Notes on an Antibody Fv Against the Gliding Motility Protein GldC

Target, gliding motility protein GldC from the Bacteroidota/Chlorobiota group, possibly one domain of it: MKKSEIKISVELDEQNIPEKITWDADEKQGEGPSETKSVSLSLWDDETKNTLRIDLWAKDMPVEDMKRFYIDCIGGMAQSILNSTGDEFMSSELNAVCDRFVTHLKNEMS

Starting binder, an antibody Fv given as VH and VL: VH: QVQLQQSRAELARPGASVKMSCKASGYSFIMFMIQWVKQRPGQALEWIGYIVPRVGKTKNNQKFKDKATLTADKSSSTAYMQLSSLTSDDSAVYYCARLDQNYHYWGQGTTLTVSS VL: DIVLTQSPAILSVTPGDSVSLSCRASQSVVFKLHWYQQRSHESPRLLITYATNRASGIPSRFSGNGSGTDFTLNINSVETEDFGMYFCQQDFSVLLTFGGGTKLEIK

The two are predicted to dock like this:
């Protein structure tokens, strides 16, 4: 049996707010841990047939970057759906949502 | 390390068919789709189509609908493209690629020469 | 199909110059725009993903910006190894398309 690990480490301040998040993975490019400011995990629980989510971000992650991060997550899911199922309709709909969100953000900057 | 190793250069006559291969290693073949791309000498890259190995679904650029047939063999982690009814316009380098949200990997290309 | 129009077609520069290459999409691709370098007889080499993210191992003199329909690849202080072809590519659509390319050549 082969094993591959993904590790996420969170350094907390004295109020238990994430201050620094690092990650590493056996299949990651580059050596050693990398830093990130936002993590969005979705975990399928096969017993309950539900998806659990774990979301966290460093306290210095700007709100504008958080919004961009979520748009990127949706765009990435559009590709993941193609890779795993080939469902072009679902993929295309997620990309269309990304376009509408970008338009929304541009209007907010006005 | 992710690698896409393509088959050797092909020399073919007009009207024949050829079948090229793209062997994947360094990752789980069924987790990512494979793209195929054509490039004639001195010209831009041209998308041929994709295959989703997990489920066998394919999609071709309309231009290649009757030209290219995409298949995959899960047991050998190999994608295939068959080109039919060859003409001189089919002389090109053909690439396979894994183009996902994090990383883009390209094969080294297979050169096809069609001559009479 | 989403058409990607690159300009200029040819860009002649001296090493040390800074340059900008343009890619314009016929409709919004949001951030799903990628830049490649291709030298003669080689496979495309990824430079920039998602409009702005430098790929692993790519020197910091390369940068990208833009979103929606208008995208720019910047090369700050061109080096001799940078001469060659540059392509943009989108995967906002399942029907992938590539730009016609910009040739970066020595003046």
């Amino acid at each position: 049996m082969k094993k591959s690990e993904i590790k996420i480490s969170v350094e907390l301040d004295e109020q238990n707010i994430p201050e620094k998040i690092t990650w590493d993975a056996d299949e990651k490019q580059g050596e050693g841990p990398s830093e990130t400011k936002s993590v969005s995990l979705s975990l399928w629980d096969d017993e309950t047939k539900n998806t659990l989510r774990i979301d966290l971000w460093a306290k210095d992650m700007p709100v504008e970057d958080m919004k961009r991060f979520y748009i990127d997550c949706i765009g990435g899911m559009a590709q993941s759906i193609l890779n795993s199922t080939g469902d072009e309709f679902m993929s295309s709909e997620l990309n269309a949502v990304c376009d509408r969100f970008v338009t929304h953000l541009k209007n907010e900057m006005s | 390390q992710v690698q896409l190793q393509q088959s050797r250069a092909e020399l073919a006559r007009p009207g024949a068919s050829v079948k090229m291969s793209c062997k994947a290693s360094g990752y789980s073949f069924i987790m990512f789709m494979i793209q195929w791309v054509k490039q004639r000498p001195g010209q831009a890259l041209e998308w041929i189509g994709y295959i989703v190995p997990r489920v066998g679904k394919t999609k071709n650029n309309q231009k290649f609908k009757d030209k290219a047939t995409l298949t995959a063999d899960k047991s050998s982690s190999t994608a295939y493209m068959q080109l039919s009814s060859l003409t001189s316009d089919d002389s090109a380098v053909y690439y396979c690629a894994r183009l996902d949200q994090n990383y883009h990997y390209w094969g080294q290309g297979t050169t096809l020469t069609v001559s009479s | 199909d989403i058409v990607l129009t690159q300009s200029p077609a040819i860009l002649s520069v001296t090493p040390g110059d800074s340059v900008s290459l343009s890619c314009r999409a016929s409709q919004s691709v949001v951030f799903k725009l990628h830049w490649y370098q291709q030298r003669s007889h080689e496979s495309p080499r990824l430079l920039i993903t998602y409009a702005t993210n430098r790929a692993s191992g790519i020197p910091s003199r390369f940068s990208g910006n833009g979103s929606g329909t208008d995208f720019t690849l910047n090369i700050n202080s061109v080096e001799t190894e940078d001469f060659g072809m540059y392509f943009c590519q989108q995967d906002f659509s399942v029907l992938l398309t590539f730009g016609g390319g910009t040739k970066l050549e020595i003046k």

Residues were numbered sequentially along each chain as shown, not by an antibody scheme. The structures and the binding effects discussed here all came from computation; nothing was measured.

The site on the target was mostly helical. One stretch ran from Arg68 through Asp72, Gly75, Gly76, Gln79 and Leu82 to Asn83, and another from Glu88 through Asn95, Cys98 and Asp99 to Val102. Gln29 and Gly86 joined from loops. It was a mixed surface: a few nonpolar patches (Leu82, Val102), many neutral polar groups, and acidic residues at Asp72, Glu88 and Asp99.

In the starting model, VH covered the Leu82 to Glu88 end. Met33 rested against Leu82 while its backbone hydrogen-bonded to Asn83, Lys59 formed a salt bridge with Glu88, and Lys57 and Arg54 hydrogen-bonded to the backbones of Gly86 and Ser84. VL covered the other end. Val30 and Phe31 made largely nonpolar contacts around Cys98, Val102 and Arg68, Lys32 reached Gly75 and Asn95, and Val94 touched Leu82 and Glu88.

Each candidate below carried one change to the incumbent, the best design up to that point. A candidate became the new incumbent only if it was predicted to bind better.

1. The first change was Phe32 to Tyr in CDR-H1 of VH. Taken alone, it gave a candidate predicted to bind the target about as tightly as the incumbent, which therefore stayed. Phe32 had only grazed the target's Asn83, and Tyr32 did the same. The added hydroxyl made no new bond to the target, so the likely reading is that this side chain sat too far out to matter much.

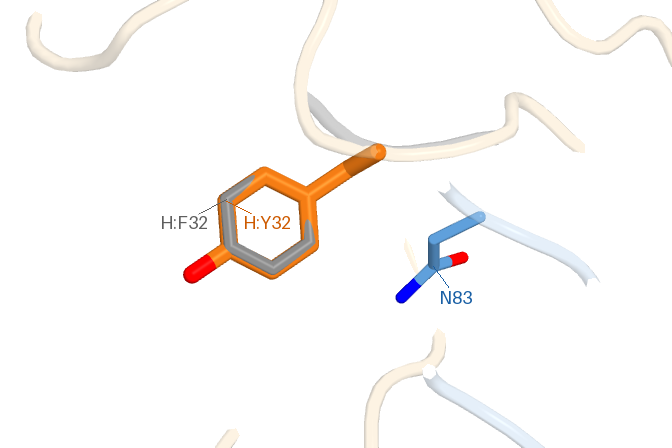
Close-up of Phe32 to Tyr in VH, with the old side chain in gray, the new one in orange and the target's Asn83 in blue. Only one of the repeated predictions is pictured each time, with dashes for its possible hydrogen bonds; the text goes by what most predictions agree on, which may be fewer bonds.

2. Next came Ser28 to Lys in CDR-L1 of VL. Carrying this change, the binder was probably no different from the incumbent, which was kept. Ser28 had hydrogen-bonded to the target's Asp99, and Lys28 replaced that bond with a salt bridge. Opposite charges suit each other, but nearby contacts shifted too: Phe31 of VL left Arg68 for Ile71 and Cys98, and Phe92 of VL lost its contact with Asp99. The gain and the losses may have roughly cancelled.

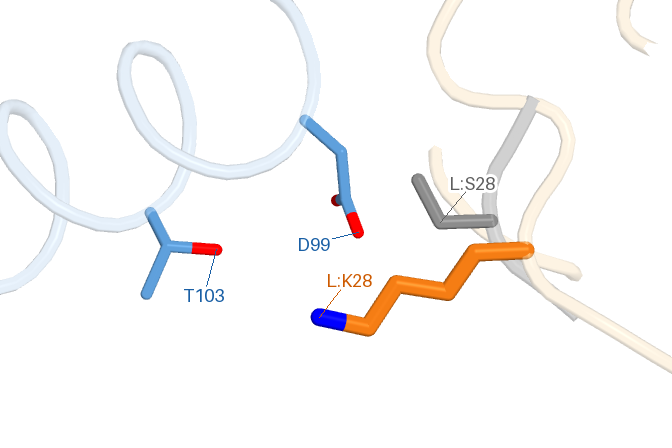
Close-up of Ser28 to Lys in VL, with the target's Asp99 and Thr103.

3. Phe31 to Val in CDR-L1 of VL followed. This candidate was predicted to associate with the target less readily than the incumbent, and it was set aside. Phe31 had lain against the target's Arg68 and Val102. Val31 kept no steady contact with the target, and the neighboring Lys32 lost its packing against Asn95. The probable reason is size: valine is nonpolar like phenylalanine, but too small to fill the same space.

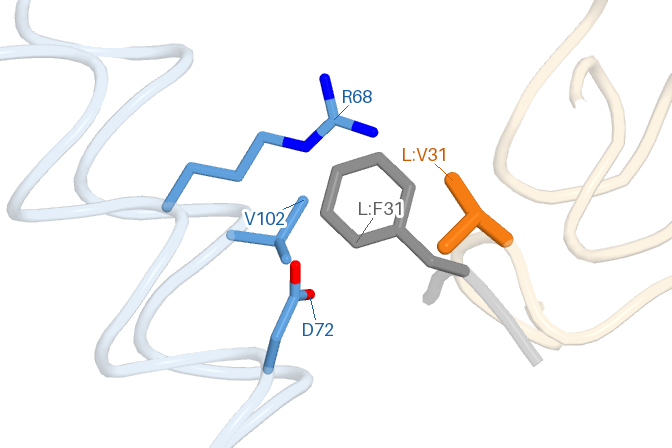
Close-up of Phe31 to Val in VL, with the target's Arg68, Asp72 and Val102.

4. The same VL position was then changed from Phe31 to Tyr. The change was expected to render the binder neither more nor less potent, to within a small margin, so the incumbent remained. In the model Tyr31 only brushed the target's Val102, a thinner contact than Phe31 had made with Arg68 and Val102. The contacts alone would not have foretold an even result. Tyrosine does keep the large aromatic ring that valine lacks, which may be what counted.

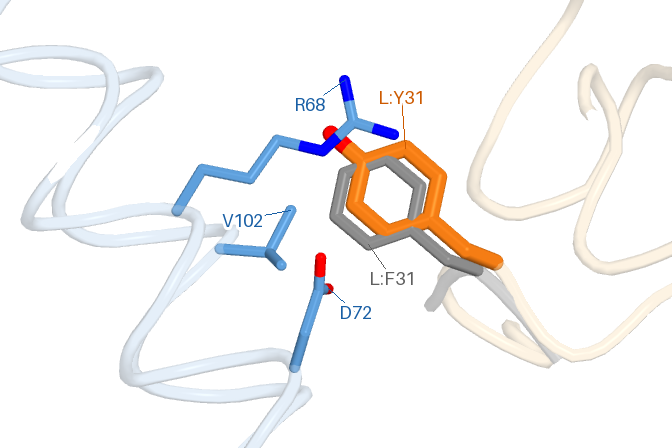
Close-up of Phe31 to Tyr in VL, with the target's Arg68, Asp72 and Val102.

5. Asp91 to Asn, in CDR-L3 of VL, was tried next. Swapped into the incumbent, this change was predicted to boost binding to the target, and the candidate became the new incumbent. Asn91 was carried forward. Asp91 had made only slight contact with the target's Gln79 and Asn95, whereas Asn91 hydrogen-bonded to Gln79. That bond may have contributed, though aspartate can also hydrogen-bond, so the contact is a tentative explanation.

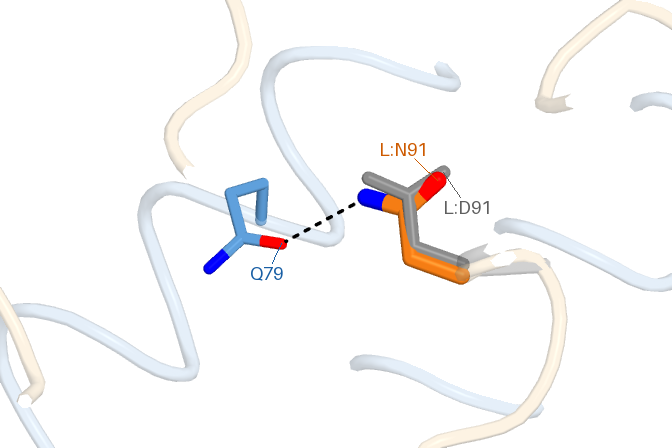
Close-up of Asp91 to Asn in VL, with the target's Gln79.

6. Phe31 of VL was changed again, this time to Asp. Taken alone, this gave a candidate predicted to bind the target much less tightly than the incumbent, and it was dropped. Phe31 had rested against the target's Arg68. Asp31 formed a salt bridge with that arginine but also came close to the target's Asp72, which carries the same negative charge. Lys32 of VL lost its packing on Gly75 and its hydrogen bond to Asn95. The salt bridge probably could not make up for the lost ring and the nearby like charge.

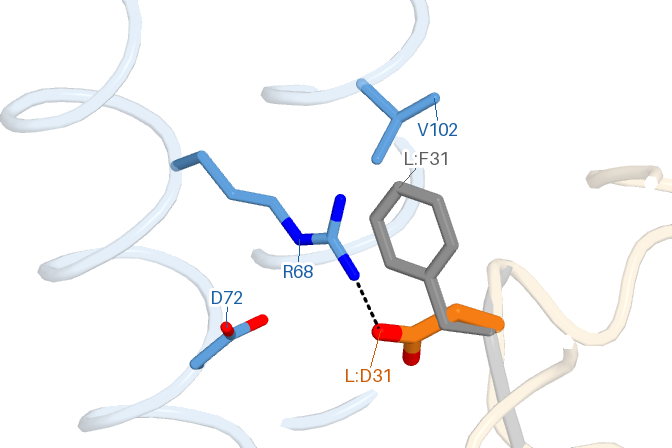
Close-up of Phe31 to Asp in VL, with the target's Arg68, Asp72 and Val102.

7. The neighboring VL residue was next, with Val30 to Lys in CDR-L1. Carrying this change, the binder was probably far weaker than the incumbent, which stayed. Val30 had lain against the target's Asp99. Lys30 still touched Asp99, but the model showed no salt bridge. Around it, Ser28 lost its hydrogen bond to Asp99, Phe31 its contact with Arg68, and Lys32 its bond to the backbone of Gly75. VH gained a few contacts through Phe32 and Gln101. A long, charged side chain was probably a poor substitute for a compact nonpolar one here.

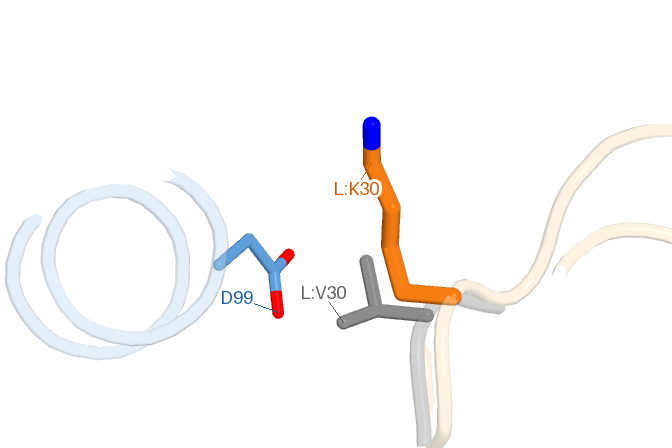
Close-up of Val30 to Lys in VL, with the old binder laid onto the new pose and the target's Asp99 drawn.

8. Attention moved to VH with Lys57 to Leu in CDR-H2. This candidate was predicted to associate with the target far less readily than the incumbent, and it was not kept. The Lys57 side chain had hydrogen-bonded to the backbone of the target's Gly86. Leu57 lay against Gly86 but could not form that bond, since its side chain is entirely nonpolar. Arg54 of VH gained a hydrogen bond to the backbone of Ser84, evidently too little to compensate.

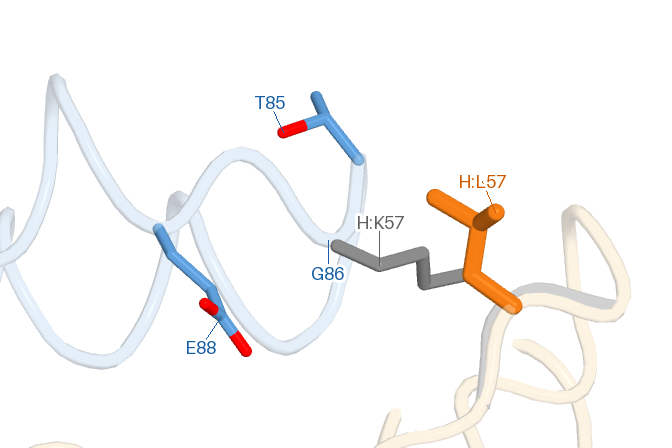
Close-up of Lys57 to Leu in VH, with the target's Thr85, Gly86 and Glu88.

9. Phe32 to Tyr in VH was then repeated, now with Asn91 present in VL. The change was expected to render the binder neither more nor less potent, or nearly so, and the incumbent stayed. As before, both the old and the new side chain made only marginal contact with the target's Asn83. The new background gave the tyrosine hydroxyl no partner on the target, which fits the even result.

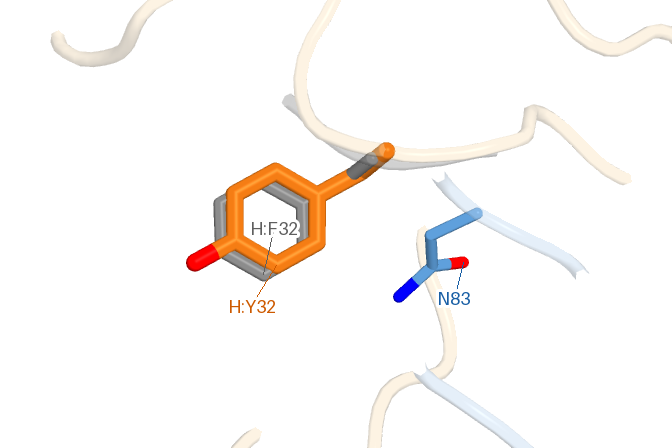
Close-up of Phe32 to Tyr in VH on the updated incumbent, with the target's Asn83.

10. Lys32 to Arg in CDR-L1 of VL came next. Swapped into the incumbent, this change was predicted to impair binding to the target, so it was left out. Lys32 had hydrogen-bonded to Asn95 and to the backbone of Gly75, while packing against both. Arg32 kept only the bond to Asn95. Ser28, Phe31 and Phe92 of VL also lost contacts with Asp99, Arg68 and Asn95 respectively. Both side chains are positively charged, so the likely difference is arginine's larger, bulkier end group.

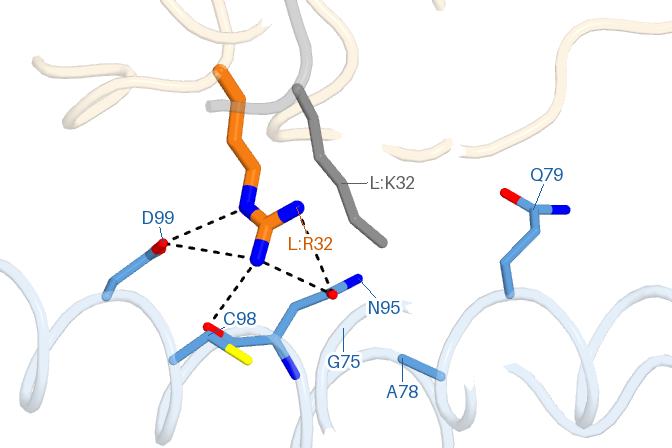
Close-up of Lys32 to Arg in VL, with the target's Gly75, Ala78, Gln79, Asn95, Cys98 and Asp99.

11. Position 32 of VH returned with Phe32 to Val. Taken alone, it gave a candidate predicted to bind the target about as tightly as the incumbent, which was retained. Val32, like Phe32, had only a glancing contact with the target's Asn83. Removing the ring cost little, probably because the ring had been doing little at the interface.

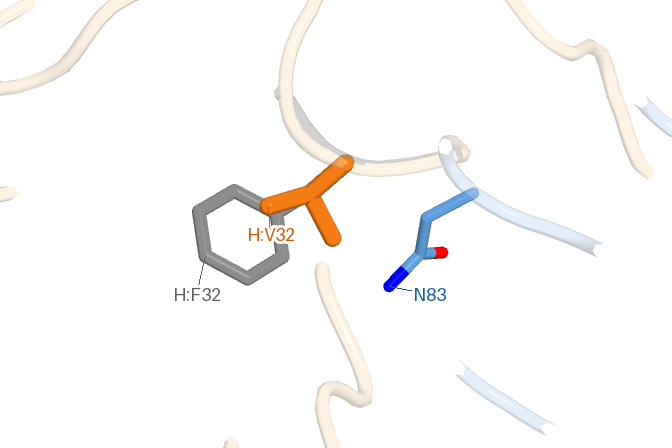
Close-up of Phe32 to Val in VH, with the target's Asn83.

12. Val55 to Asn in CDR-H2 of VH was the next change. Carrying it, the binder was probably no different from the incumbent, which stayed in place. Val55 had lightly touched the target's Ser84 and Thr85, while the Asn55 side chain hydrogen-bonded to the backbone of Thr85. Elsewhere in VH, Met33 gained packing on Asn83 but lost its backbone hydrogen bond there, and Arg54 exchanged packing on Ser84 for a bond to that residue's backbone. The new polar contact was probably offset by these shifts.

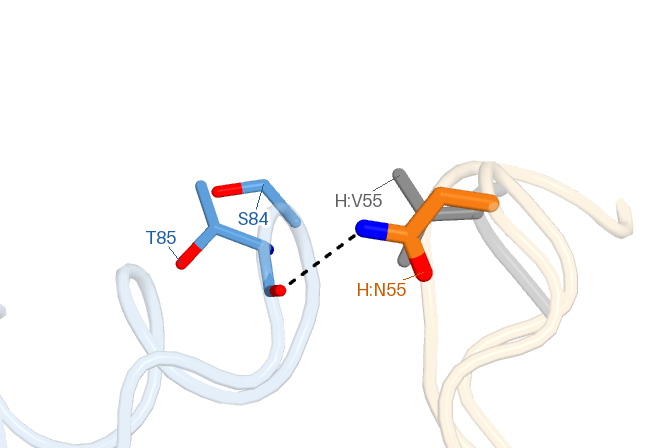
Close-up of Val55 to Asn in VH, with the target's Ser84 and Thr85.

13. Phe32 of VH was changed once more, to Ile. This candidate was predicted to associate with the target about as readily as the incumbent, so nothing was carried forward. Ile32 did settle against the target's Asn83, a firmer contact than Phe32 had made. Asn83 is polar, however, and a nonpolar side chain probably gains little by resting on it.

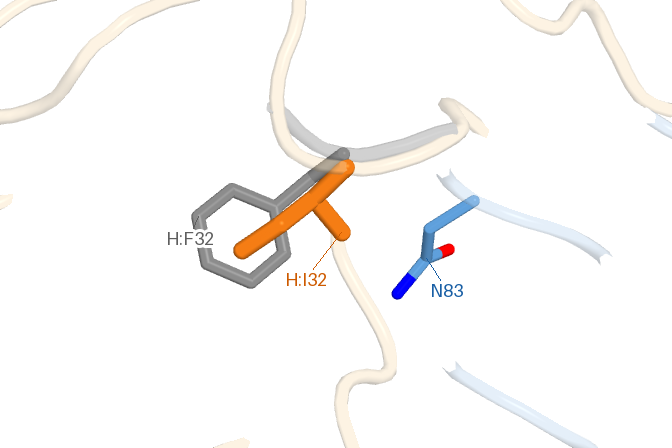
Close-up of Phe32 to Ile in VH, with the target's Asn83.

14. Asp100 to Tyr in CDR-H3 of VH followed. The change was predicted to render the binder more potent at binding the target, and this candidate became the incumbent, with Tyr100 joining Asn91. Asp100 had made only light contact with the target's Gln79 and Asn83. Tyr100 packed against Gln79, Ser80 and Asn83 and hydrogen-bonded to Ser80. The backbones of Met31 and Leu99 in VH also gained hydrogen bonds, to Asn83 and Gln79, though Arg54 lost its packing on Ser84. Tyrosine probably suited this neutral, polar patch by offering both a broad ring and a hydroxyl.

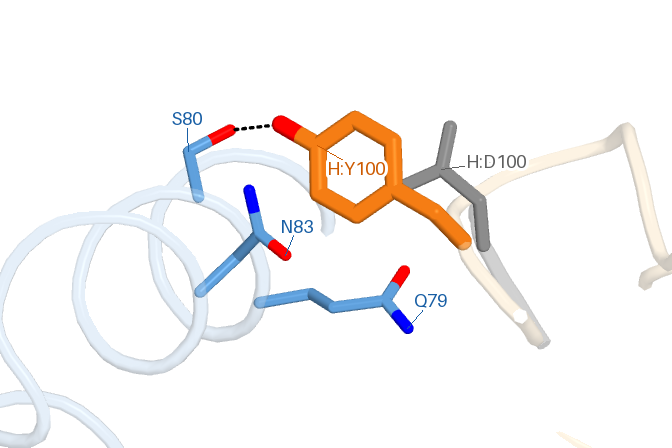
Close-up of Asp100 to Tyr in VH, with the target's Gln79, Ser80 and Asn83.

15. Met33 to Ala in CDR-H1 of VH was tested on this new incumbent. Swapped in, the change was predicted to impair binding to the target, and Met33 was kept. Its side chain had packed against Leu82 and Asn83. Ala33 retained the backbone hydrogen bond to Asn83 but lost that packing, and Met31 lost its own backbone bond to Asn83. Alanine was probably just too small to cover the nonpolar Leu82.

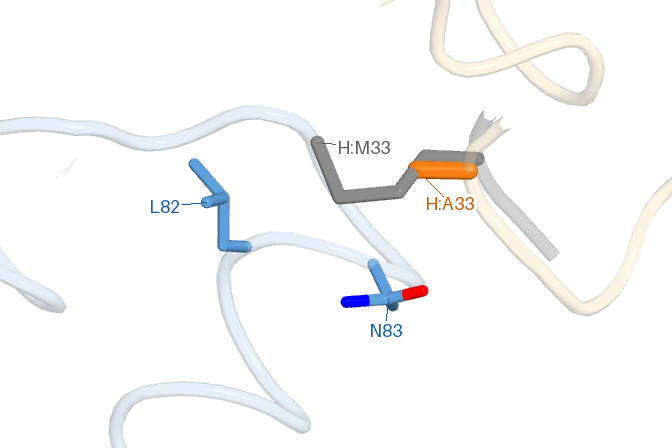
Close-up of Met33 to Ala in VH, with the target's Leu82 and Asn83.

16. Val94 to Arg in CDR-L3 of VL came next. Taken alone, it gave a candidate predicted to bind the target much less tightly than the incumbent, and it was rejected. Val94 had nestled against the target's Leu82 and Glu88. For Arg94 the modelling did not settle on a dependable placement, so its contacts cannot explain the loss. A large charged side chain may simply have been hard to fit where a small nonpolar one had been.

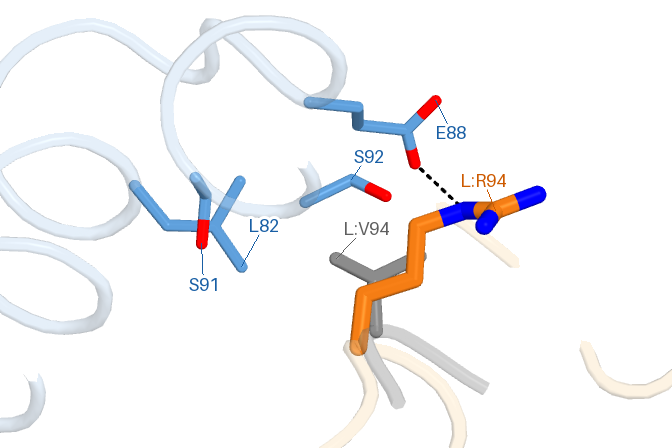
Close-up of Val94 to Arg in VL, with the target's Leu82, Glu88, Ser91 and Ser92.

17. Asn91 of VL was then changed back to Asp, with Tyr100 now present in VH. Carrying this change, the binder was probably no different from the incumbent, and Asn91 stayed. In this model Asn91 only skimmed the target's Gln79 and Asn95, while Asp91 hydrogen-bonded to Gln79. That is the reverse of the earlier pattern, so this one bond is a poor guide to binding. The preference for asparagine seems to have depended on its surroundings.

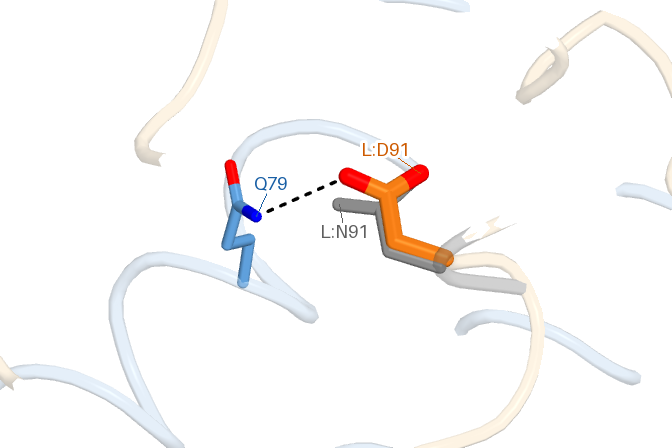
Close-up of Asn91 to Asp in VL, with the target's Gln79.

18. Tyr103 to Lys in CDR-H3 of VH was also tried. This candidate was predicted to associate with the target about as readily as the incumbent, which was kept. Tyr103 had packed against the target's Gln29, and Lys103 gave that up for a faint contact with Glu27. The opposite charges might have offset some of the lost packing, or the position may simply have carried little weight.

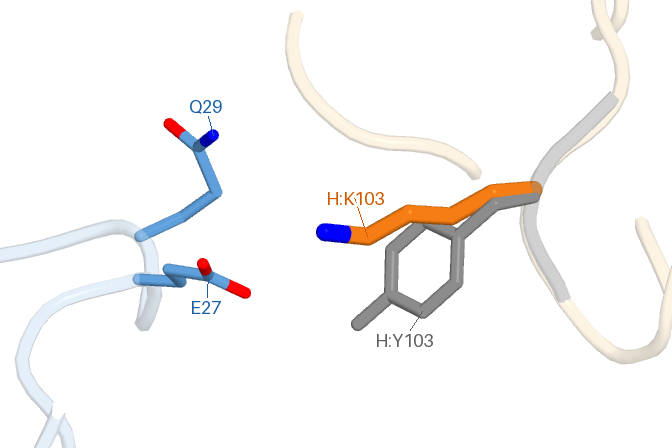
Close-up of Tyr103 to Lys in VH, with the target's Glu27 and Gln29.

The best design overall was therefore the one carrying Asp91 to Asn in VL and Asp100 to Tyr in VH. It was predicted to bind far better than the starting Fv.

Final binder, VH and VL: VH: QVQLQQSRAELARPGASVKMSCKASGYSFIMFMIQWVKQRPGQALEWIGYIVPRVGKTKNNQKFKDKATLTADKSSSTAYMQLSSLTSDDSAVYYCARLYQNYHYWGQGTTLTVSS VL: DIVLTQSPAILSVTPGDSVSLSCRASQSVVFKLHWYQQRSHESPRLLITYATNRASGIPSRFSGNGSGTDFTLNINSVETEDFGMYFCQQNFSVLLTFGGGTKLEIK

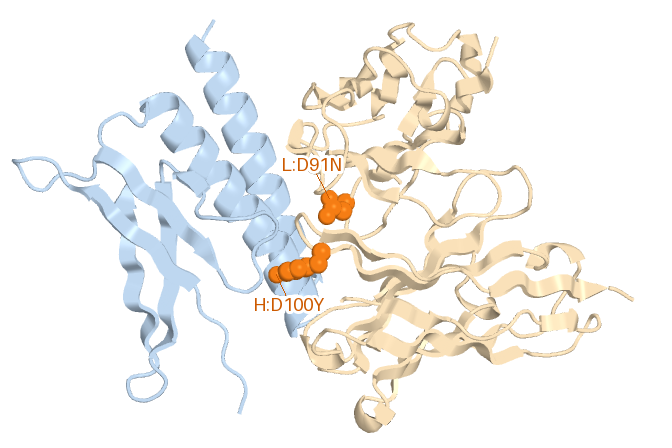
The whole final complex, with the target in pale blue, the binder in pale orange and the side chains that differ from the start shown as orange spheres.

What did this target want from a binder? The predictions favored a snug, largely uncharged fit against the helices, with positive charge only at certain points. In VH, position 100 favored tyrosine over aspartate, beside Gln79, Ser80 and Asn83. Position 33 needed a side chain long enough to cover Leu82, and position 57 favored a lysine that could bond to the backbone of Gly86 over a leucine that could not. Lys59, in a salt bridge with Glu88, looked important from its contacts but was never varied.

In VL, position 31 favored a large aromatic ring: tyrosine served about as well as phenylalanine, valine was too small, and aspartate was much worse. Positions 30 and 94 favored compact valine over a long charged side chain, even with acidic Asp99 and Glu88 nearby. Position 32 favored lysine over arginine, so positive charge alone was not enough.

Other positions were forgiving. Position 32 of VH accepted tyrosine, valine or isoleucine with little predicted effect, and single changes at VH 55, VH 103 and VL 28 also made little difference. At VL 91, asparagine helped at first but had no clear advantage over aspartate once Tyr100 was in place, so that lesson remains uncertain.

The predictions also counsel against judging a change by one new contact. Several candidates gained a hydrogen bond or salt bridge without any predicted gain in binding, and Asp31 gained one while becoming much worse. What should be avoided is giving up well-packed side chains, or placing bulky charge among them, for the sake of a single polar contact.